Mutating a minibinder against nitrile hydratase subunit beta

The starting design is a 64-residue minibinder that lies across a largely helical face of a bacterial nitrile hydratase beta subunit. All structures and outcomes described here come from computation, and none has been measured in the lab.

Target sequence: MNGVHDMGGMHGVGRVEIEKNEPVFHSEWEARVHALNLACGFHRRWNIDMGRHSRERIPPAEYLAATYYEKWLRGLEMLLVEQGLVTAKELQTGRAESKASGVSMLRVPEVATFLRNRRHARLDEDVPPKFEPGDRVLTHNDHPIGHTRLPRYARGKRGGVDRDHGVFIFADTHAMTRDKKPQHCYSVRFAARELWGTSASGRDSVYVDLWDDHLDPA

Starting design: MSKDDKIEKELEELAESGKSAKESEREMRKILKKYGIPEEEIELYVYANALLFPSPNGLELLRP

Backbone model:
Amino acid sequence: MNGVHDMGGMHGVGRVEIEKNEPVFHSEWEARVHALNLACGFHRRWNIDMGRHSRERIPPAEYLAATYYEKWLRGLEMLLVEQGLVTAKELQTGRAESKASGVSMLRVPEVATFLRNRRHARLDEDVPPKFEPGDRVLTHNDHPIGHTRLPRYARGKRGGVDRDHGVFIFADTHAMTRDKKPQHCYSVRFAARELWGTSASGRDSVYVDLWDDHLDPA
Amino acid sequence: MSKDDKIEKELEELAESGKSAKESEREMRKILKKYGIPEEEIELYVYANALLFPSPNGLELLRP
Repeated sequence: MNGVHDMGGMHGVGRVEIEKNEPVFHSEWEARVHALNLACGFHRRWNIDMGRHSRERIPPAEYLAATYYEKWLRGLEMLLVEQGLVTAKELQTGRAESKASGVSMLRVPEVATFLRNRRHARLDEDVPPKFEPGDRVLTHNDHPIGHTRLPRYARGKRGGVDRDHGVFIFADTHAMTRDKKPQHCYSVRFAARELWGTSASGRDSVYVDLWDDHLDPA
Repeated sequence: MSKDDKIEKELEELAESGKSAKESEREMRKILKKYGIPEEEIELYVYANALLFPSPNGLELLRP
């Protein structure tokens, strides 16, 4: 199952990042950060879309300078403090000051159940798609105050629907209002020059996973 | 006593032992392997518990 990825760019200048659908770890530390992010979800203090949103809240300069897993770490740190699982001082020093409030030991059956549910990310709901593969689309050019999975560099851009991944929880409303609003999620192909102009390669394409509510017919 | 109950008892004893987060991580892995828990589940279980339970002594796991 190919996951939905947040491309996160703030501006149309710089390196094109093409997300692959499988994690690539360049060190043991990166694998550990990935595992810790997933594991902390067991405490049920945030949902997966709040996790993605935490990384989008990283200040723009820091976000652009950070590696992929440095973003994951920063997002995790924000949530740990915001949800009261650690204090900022504990995070800074690496030393506990007290027992974590409201944390209990997770049991083996709970971990197995969580892994099973996580692997089953696609919803089995009968929601009609707004688009089909091959359709030309135009992304919305809005600047919502809350969470959105429509990255700034891809707003107001023309692309083509490459694939329909099926029905997923809509991340934008799920993070903000906890409303799931199931809808189709597509892999949308953009020419790199559409995104960043003539400074980008004329042969490169960028794929961004976007929902029905991000798109209009072009 | 169920397998899950035995595992929980050993892990609670470990949590009260005063071991460092890294020592606790290693001992958790040994316990879980002893009871035949799949490796994928071991990794996630260890991180889910070692970081925060019973206190946030595992924050060094966030560092390179």

The binder's first helix rests against the target's M105 to P109 stretch. Its third helix sets L44, Y47 and A48 against the target helix running from R32 to H43, while Y45 and N49 hydrogen bond to the backbone of target L106. A loop and a short fourth helix then cross the target's L85 to A100 region, and the tail ends beside target W29 and R32. Each mutant is made from, and compared with, the running best, which is initially this design.

Mutant 1 is L52->A + P64->L. Binder L52 packs against target H43 and L85, and P64 sits on target W29. The pair is predicted to diminish binding. No reliable bound structure emerges. Alanine gives up most of leucine's nonpolar surface, and replacing proline loosens the tail, so either could be responsible.

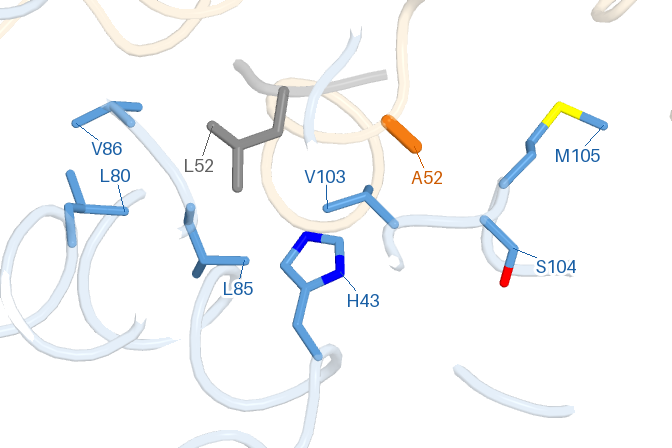
L52->A near target H43, L85 and M105, with the old side chain gray, the new one orange and target residues blue. The close-ups each come from a single predicted structure, whose polar contacts are dashed; the text follows the consensus of the predictions, so the two can differ.

Mutant 2 is L61->Q + L62->F. These leucines touch target R32 and L73, respectively, and their backbones hydrogen bond to target R32 and W29. The change is computed to be unfavorable, and the binder's placement becomes uncertain. A polar glutamine and a rigid ring may both be poor substitutes for leucine here.

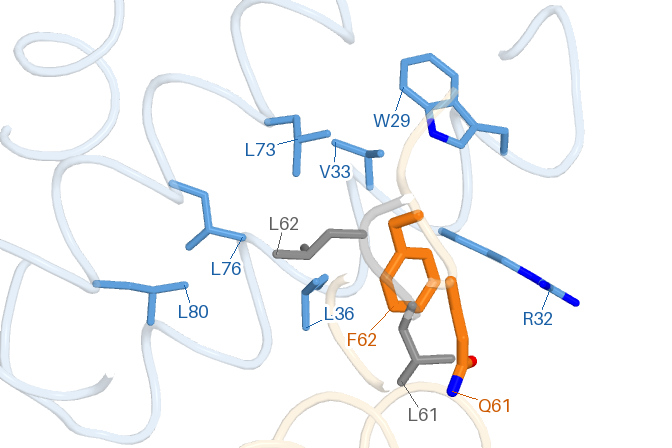
L61->Q and L62->F among target W29, R32, L36 and L73.

Mutant 3 is Y47->F + R63->I. Binder Y47 lies on target R32, A35 and L36, while R63 hydrogen bonds to target R32 and the backbone of target L91 and Q92. Together the mutations are predicted to diminish binding, leaving no convincing pose. Phenylalanine keeps the ring, but isoleucine has no side-chain hydrogen bond donors, which makes it the more obvious suspect.

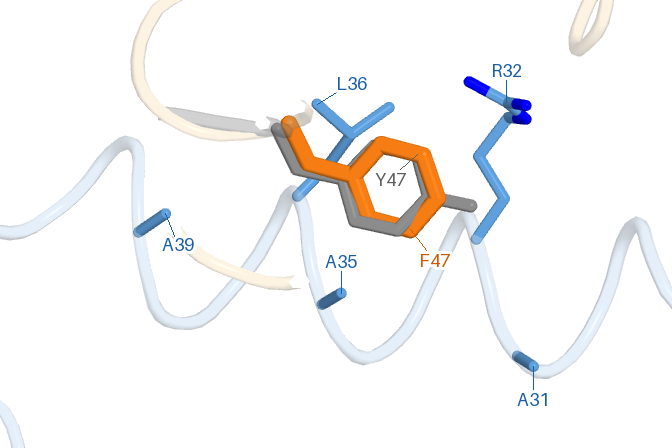
Y47->F beside target R32, A35 and L36.

Mutant 4 is N49->F + L59->F. Binder N49 hydrogen bonds to the backbone of target L106, and L59 nestles among target V86, E90, L91 and G94. The outcome is computed to be unfavorable. Without a trustworthy complex, the cause can only be inferred: one ring removes a polar anchor, and the other may crowd its site.

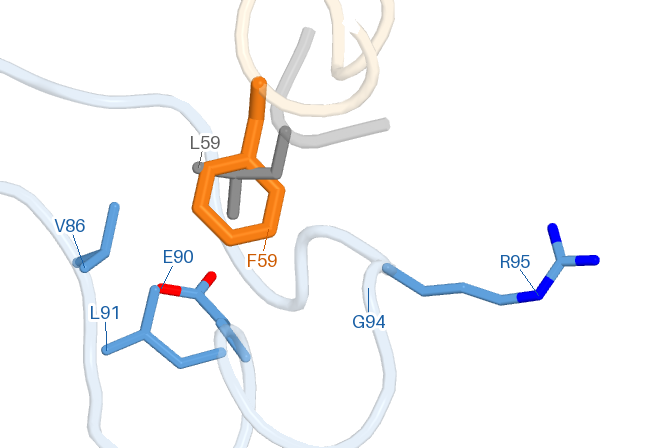
L59->F with target V86, E90, L91 and G94.

Mutant 5 is E41->Q, at a binder residue that touches target A112. Predicted binding stays about the same, so the mutation is not kept. Q41 touches target V111 instead, and a few contacts elsewhere slip, including binder E8 on target M105. The glutamate has no salt bridge to the target, which may explain why its charge seems dispensable.

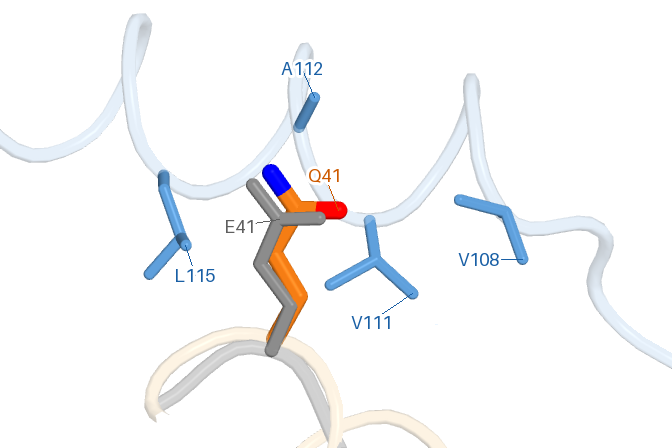
E41->Q near target V111, A112 and L115.

Mutant 6 is A48->V + L62->A. Binder A48 fits against target A39 and L106, and L62 reaches target L73. This combination is predicted to diminish binding, and it cannot be placed with confidence. Valine adds bulk in what may be a tight spot, while alanine probably falls short of target L73.

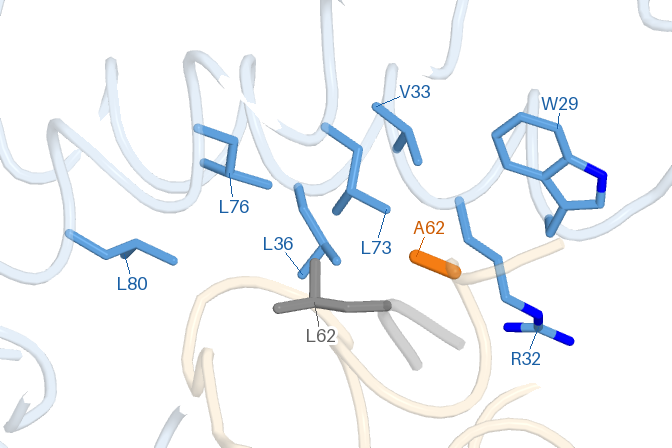
L62->A facing target W29, L73, L76 and L80.

Mutant 7 is L61->V + L62->I, replacing the leucines that contact target R32, W29 and L73. Here the computed effect is unfavorable, with no dependable binding mode. Both replacements stay hydrophobic, but they branch close to the backbone, which tends to suit a helix less well and may disturb the packing.

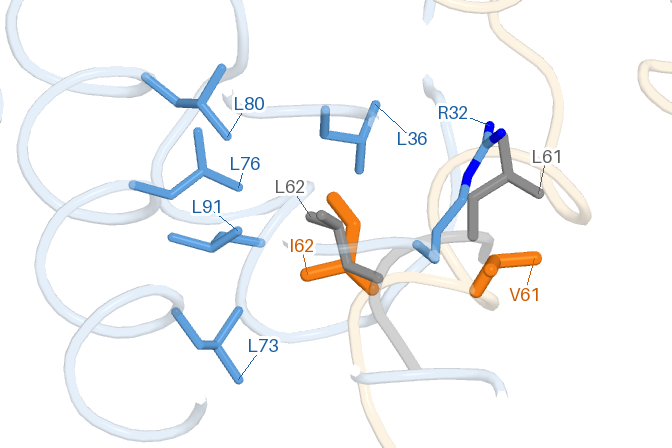
L61->V and L62->I near target R32, L36 and L73.

Mutant 8 is F53->M + L62->V. Binder F53 covers target S104 and M105, and L62 packs on target L73. Binding is predicted to diminish, and the pose is unresolved. Larger, smaller and differently branched residues at binder position 62 have now all fared poorly. That suggests a preference for leucine's shape, although each came with a second mutation.

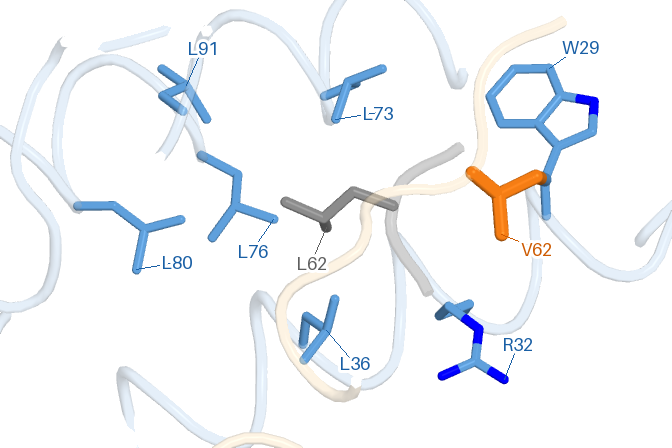
L62->V with target W29, L73, L76 and L80.

Mutant 9 is L44->R + N49->Y. Binder L44 is surrounded by target L38, A39, F42, V111 and L115, and N49 bonds to the backbone of target L106. The two are computed to be unfavorable, yielding no credible complex. Burying a charge in that greasy pocket is likely costly, and tyrosine probably cannot reproduce asparagine's short hydrogen bond.

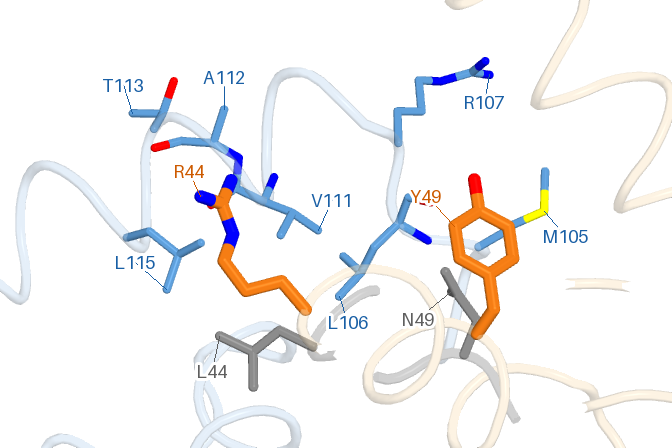
L44->R and N49->Y near target L106, V111 and L115.

Mutant 10 is E12->I, where the binder's glutamate rests on target M105. This single mutation is predicted to diminish binding, and confidence in the pose is lost. One modest contact does not explain that. The glutamate may help stabilize the binder's own first helix.

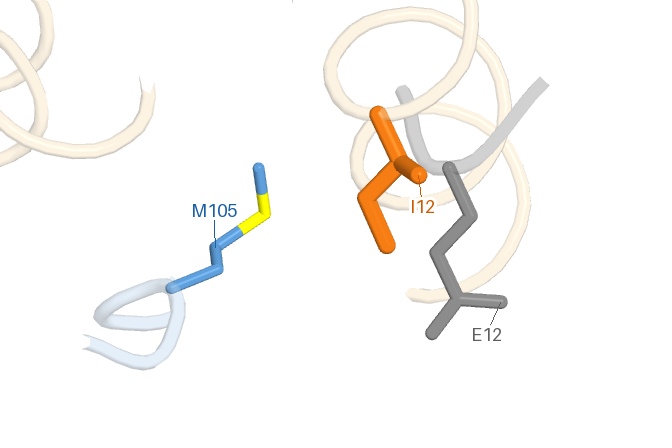
E12->I next to target M105.

Mutant 11 is A48->L + R63->Q. Binder A48 contacts target A39 and L106, and R63 hydrogen bonds to target R32, L91 and Q92. The pairing is computed to be unfavorable and produces no clear arrangement of the chains. Like valine, leucine may overfill alanine's space, and glutamine lacks arginine's reach. Neither effect is isolated.

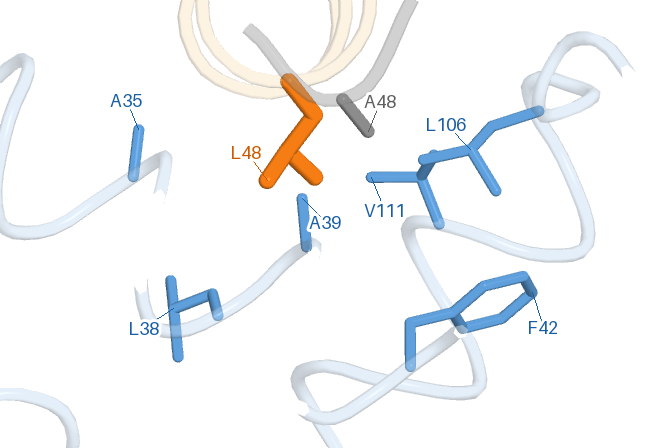
A48->L among target A39, F42, L106 and V111.

Mutant 12 is L11->E + L52->Y. Binder L11 only grazes target M105, whereas L52 packs on target H43 and L85. The prediction is diminished binding, without a well-defined pose. A charge at position 11 could unsettle the binder's fold, and tyrosine, like alanine earlier, may be the wrong size for position 52.

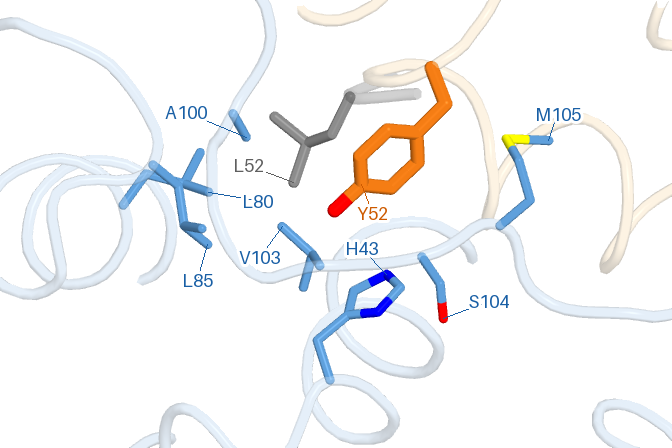
L52->Y near target H43, L85 and V103.

Mutant 13 is E12->K + P56->I. Binder E12 touches target M105, and P56 tucks against target V86, A96 and A100. These mutations are computed to be unfavorable, and where the binder sits is left in doubt. Losing the glutamate was already costly on its own, and removing proline may also relax the loop.

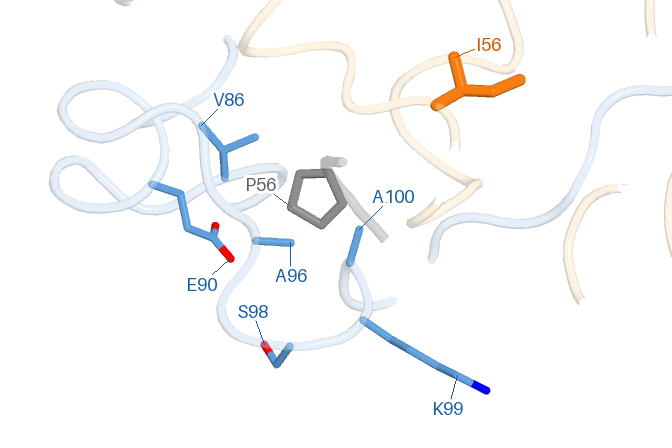
P56->I with target V86, A96 and A100.

Mutant 14 is D4->F, at a binder residue lying on target P109. The computed effect is roughly neutral, and the starting design remains the running best. The ring touches target V108 as well as P109, but other contacts disappear, including the backbone hydrogen bond from binder P54 to target A100. The gain and losses may cancel.

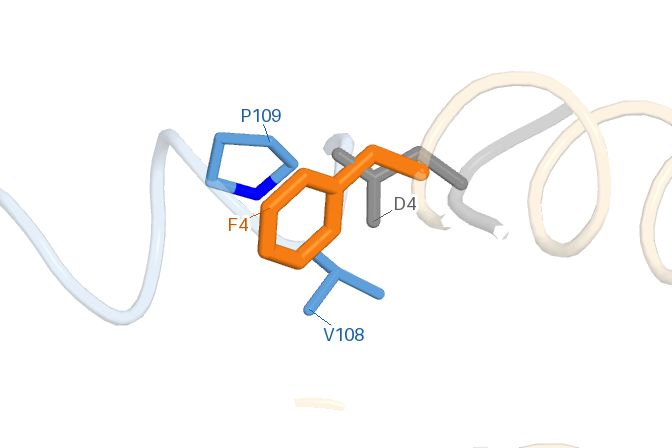
D4->F beside target V108 and P109.

Mutant 15 is L51->F + L59->V. Binder L51 touches target L36, and L59 contacts target V86, E90, L91 and G94. The pair is predicted to boost binding greatly and becomes the running best. F51 reaches a hydrophobic cluster of target C40, L80, L85 and V86, while V59 sits against target E90, L91, R95 and A96. Binder N57 gains a hydrogen bond to target E90, though P54 loses its bond to target A100. Plausibly the ring fills a pocket and the smaller valine makes room, since target V86 passes from one to the other. The credit belongs to the pair.

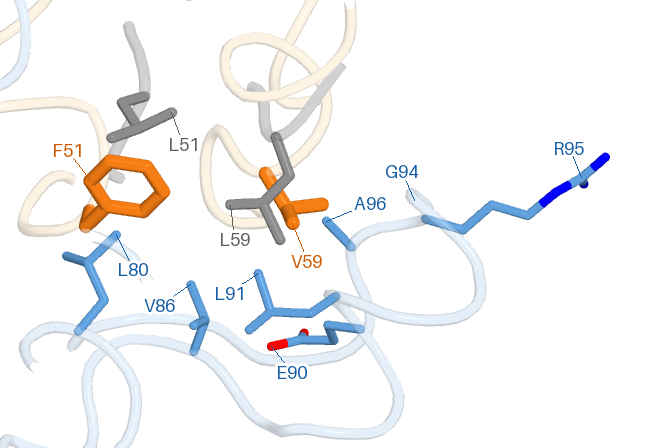
L51->F and L59->V among target L80, V86, E90, L91 and A96.

Mutant 16 is D4->F, now on the design carrying F51 and V59, where D4 still touches target P109. This time the mutation is predicted to diminish binding sharply. The ring again contacts target V108 and P109, but binder N57 loses its bond to target E90, and P54 and V59 lose packing on target G102 and L91. The local contacts do not explain those distant losses. Evidently a mutation's computed effect can depend on its background.

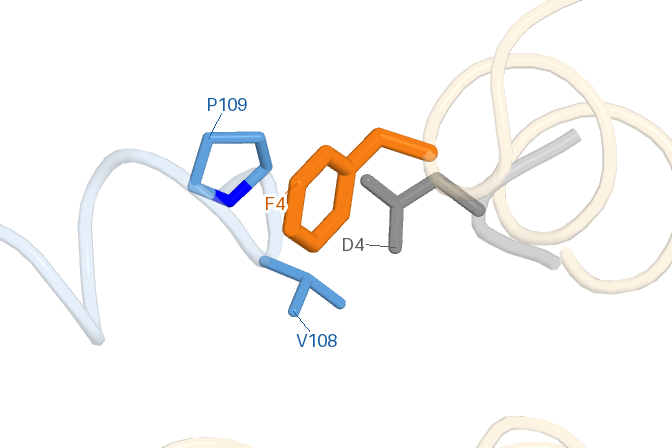
D4->F with target V108 and P109.

Mutant 17 is F53->L, at a binder residue now touching only target M105. The swap is computed to be favorable and joins F51 and V59 in the running best. L53 keeps the same contact while its neighbors rearrange. The backbones of binder A48 and F51 gain hydrogen bonds to target H43 and A100, and L52 moves from target H43 toward A100. Binder F51 leaves target C40, and E8 loses its salt bridge to target R107. Leucine may let the loop settle more closely, though size alone is unproven, since methionine here was tried only in an unfavorable pair.

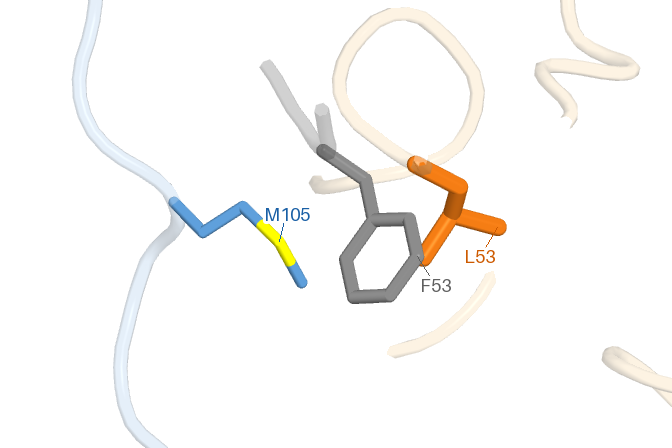
F53->L against target M105.

Mutant 18 is E41->Q + L44->A. Binder E41 touches target A112, and L44 packs among target A35, L38, A39, F42 and L115. The mutations are predicted to diminish binding and are not kept. Q41 adds a contact with target L115, but A44 retains only L115, and binder F51 loses its backbone bond to target A100. Since E41->Q was neutral on the starting design, the emptied pocket is the likelier cause.

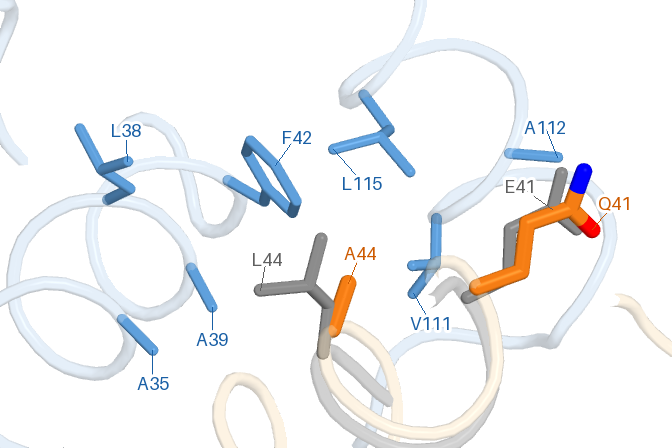
E41->Q and L44->A near target L38, A39, F42, A112 and L115.

The best design overall is mutant 17, carrying L51->F + F53->L + L59->V. It is predicted to bind far better than the starting design, with a confidently modelled interface.

Final design: MSKDDKIEKELEELAESGKSAKESEREMRKILKKYGIPEEEIELYVYANAFLLPSPNGVELLRP

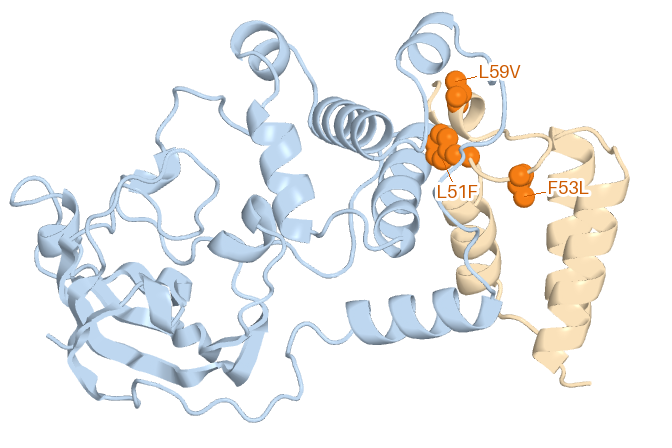
The final complex, with the target pale blue, the binder pale orange and the side chains that differ from the start as orange spheres.

Against this target, the predictions favor well-fitted hydrophobic side chains in two places. Binder position 44 wants a leucine-like residue in the pocket lined by target L38, A39, F42 and L115. Position 51 does well with phenylalanine against target L80, L85 and V86, paired with a compact valine at 59. Leucine is favored over phenylalanine at binder position 53, beside target M105.

With less certainty, because the evidence comes from paired mutations, the predictions favor keeping the binder's small A48, aromatic Y47, prolines P56 and P64, and leucines L52, L61 and L62. The same goes for N49, which bonds to the backbone of target L106, and R63, whose backbone bonds to target R32. Salt bridges from binder D5 and E40 to target R107 and R119 complete the modelled interface, though neither position was varied.

The changes to avoid, by these predictions, are charging or shrinking binder position 44, enlarging 48, replacing E12, and adding a ring at 4, where extra contact brings no computed gain.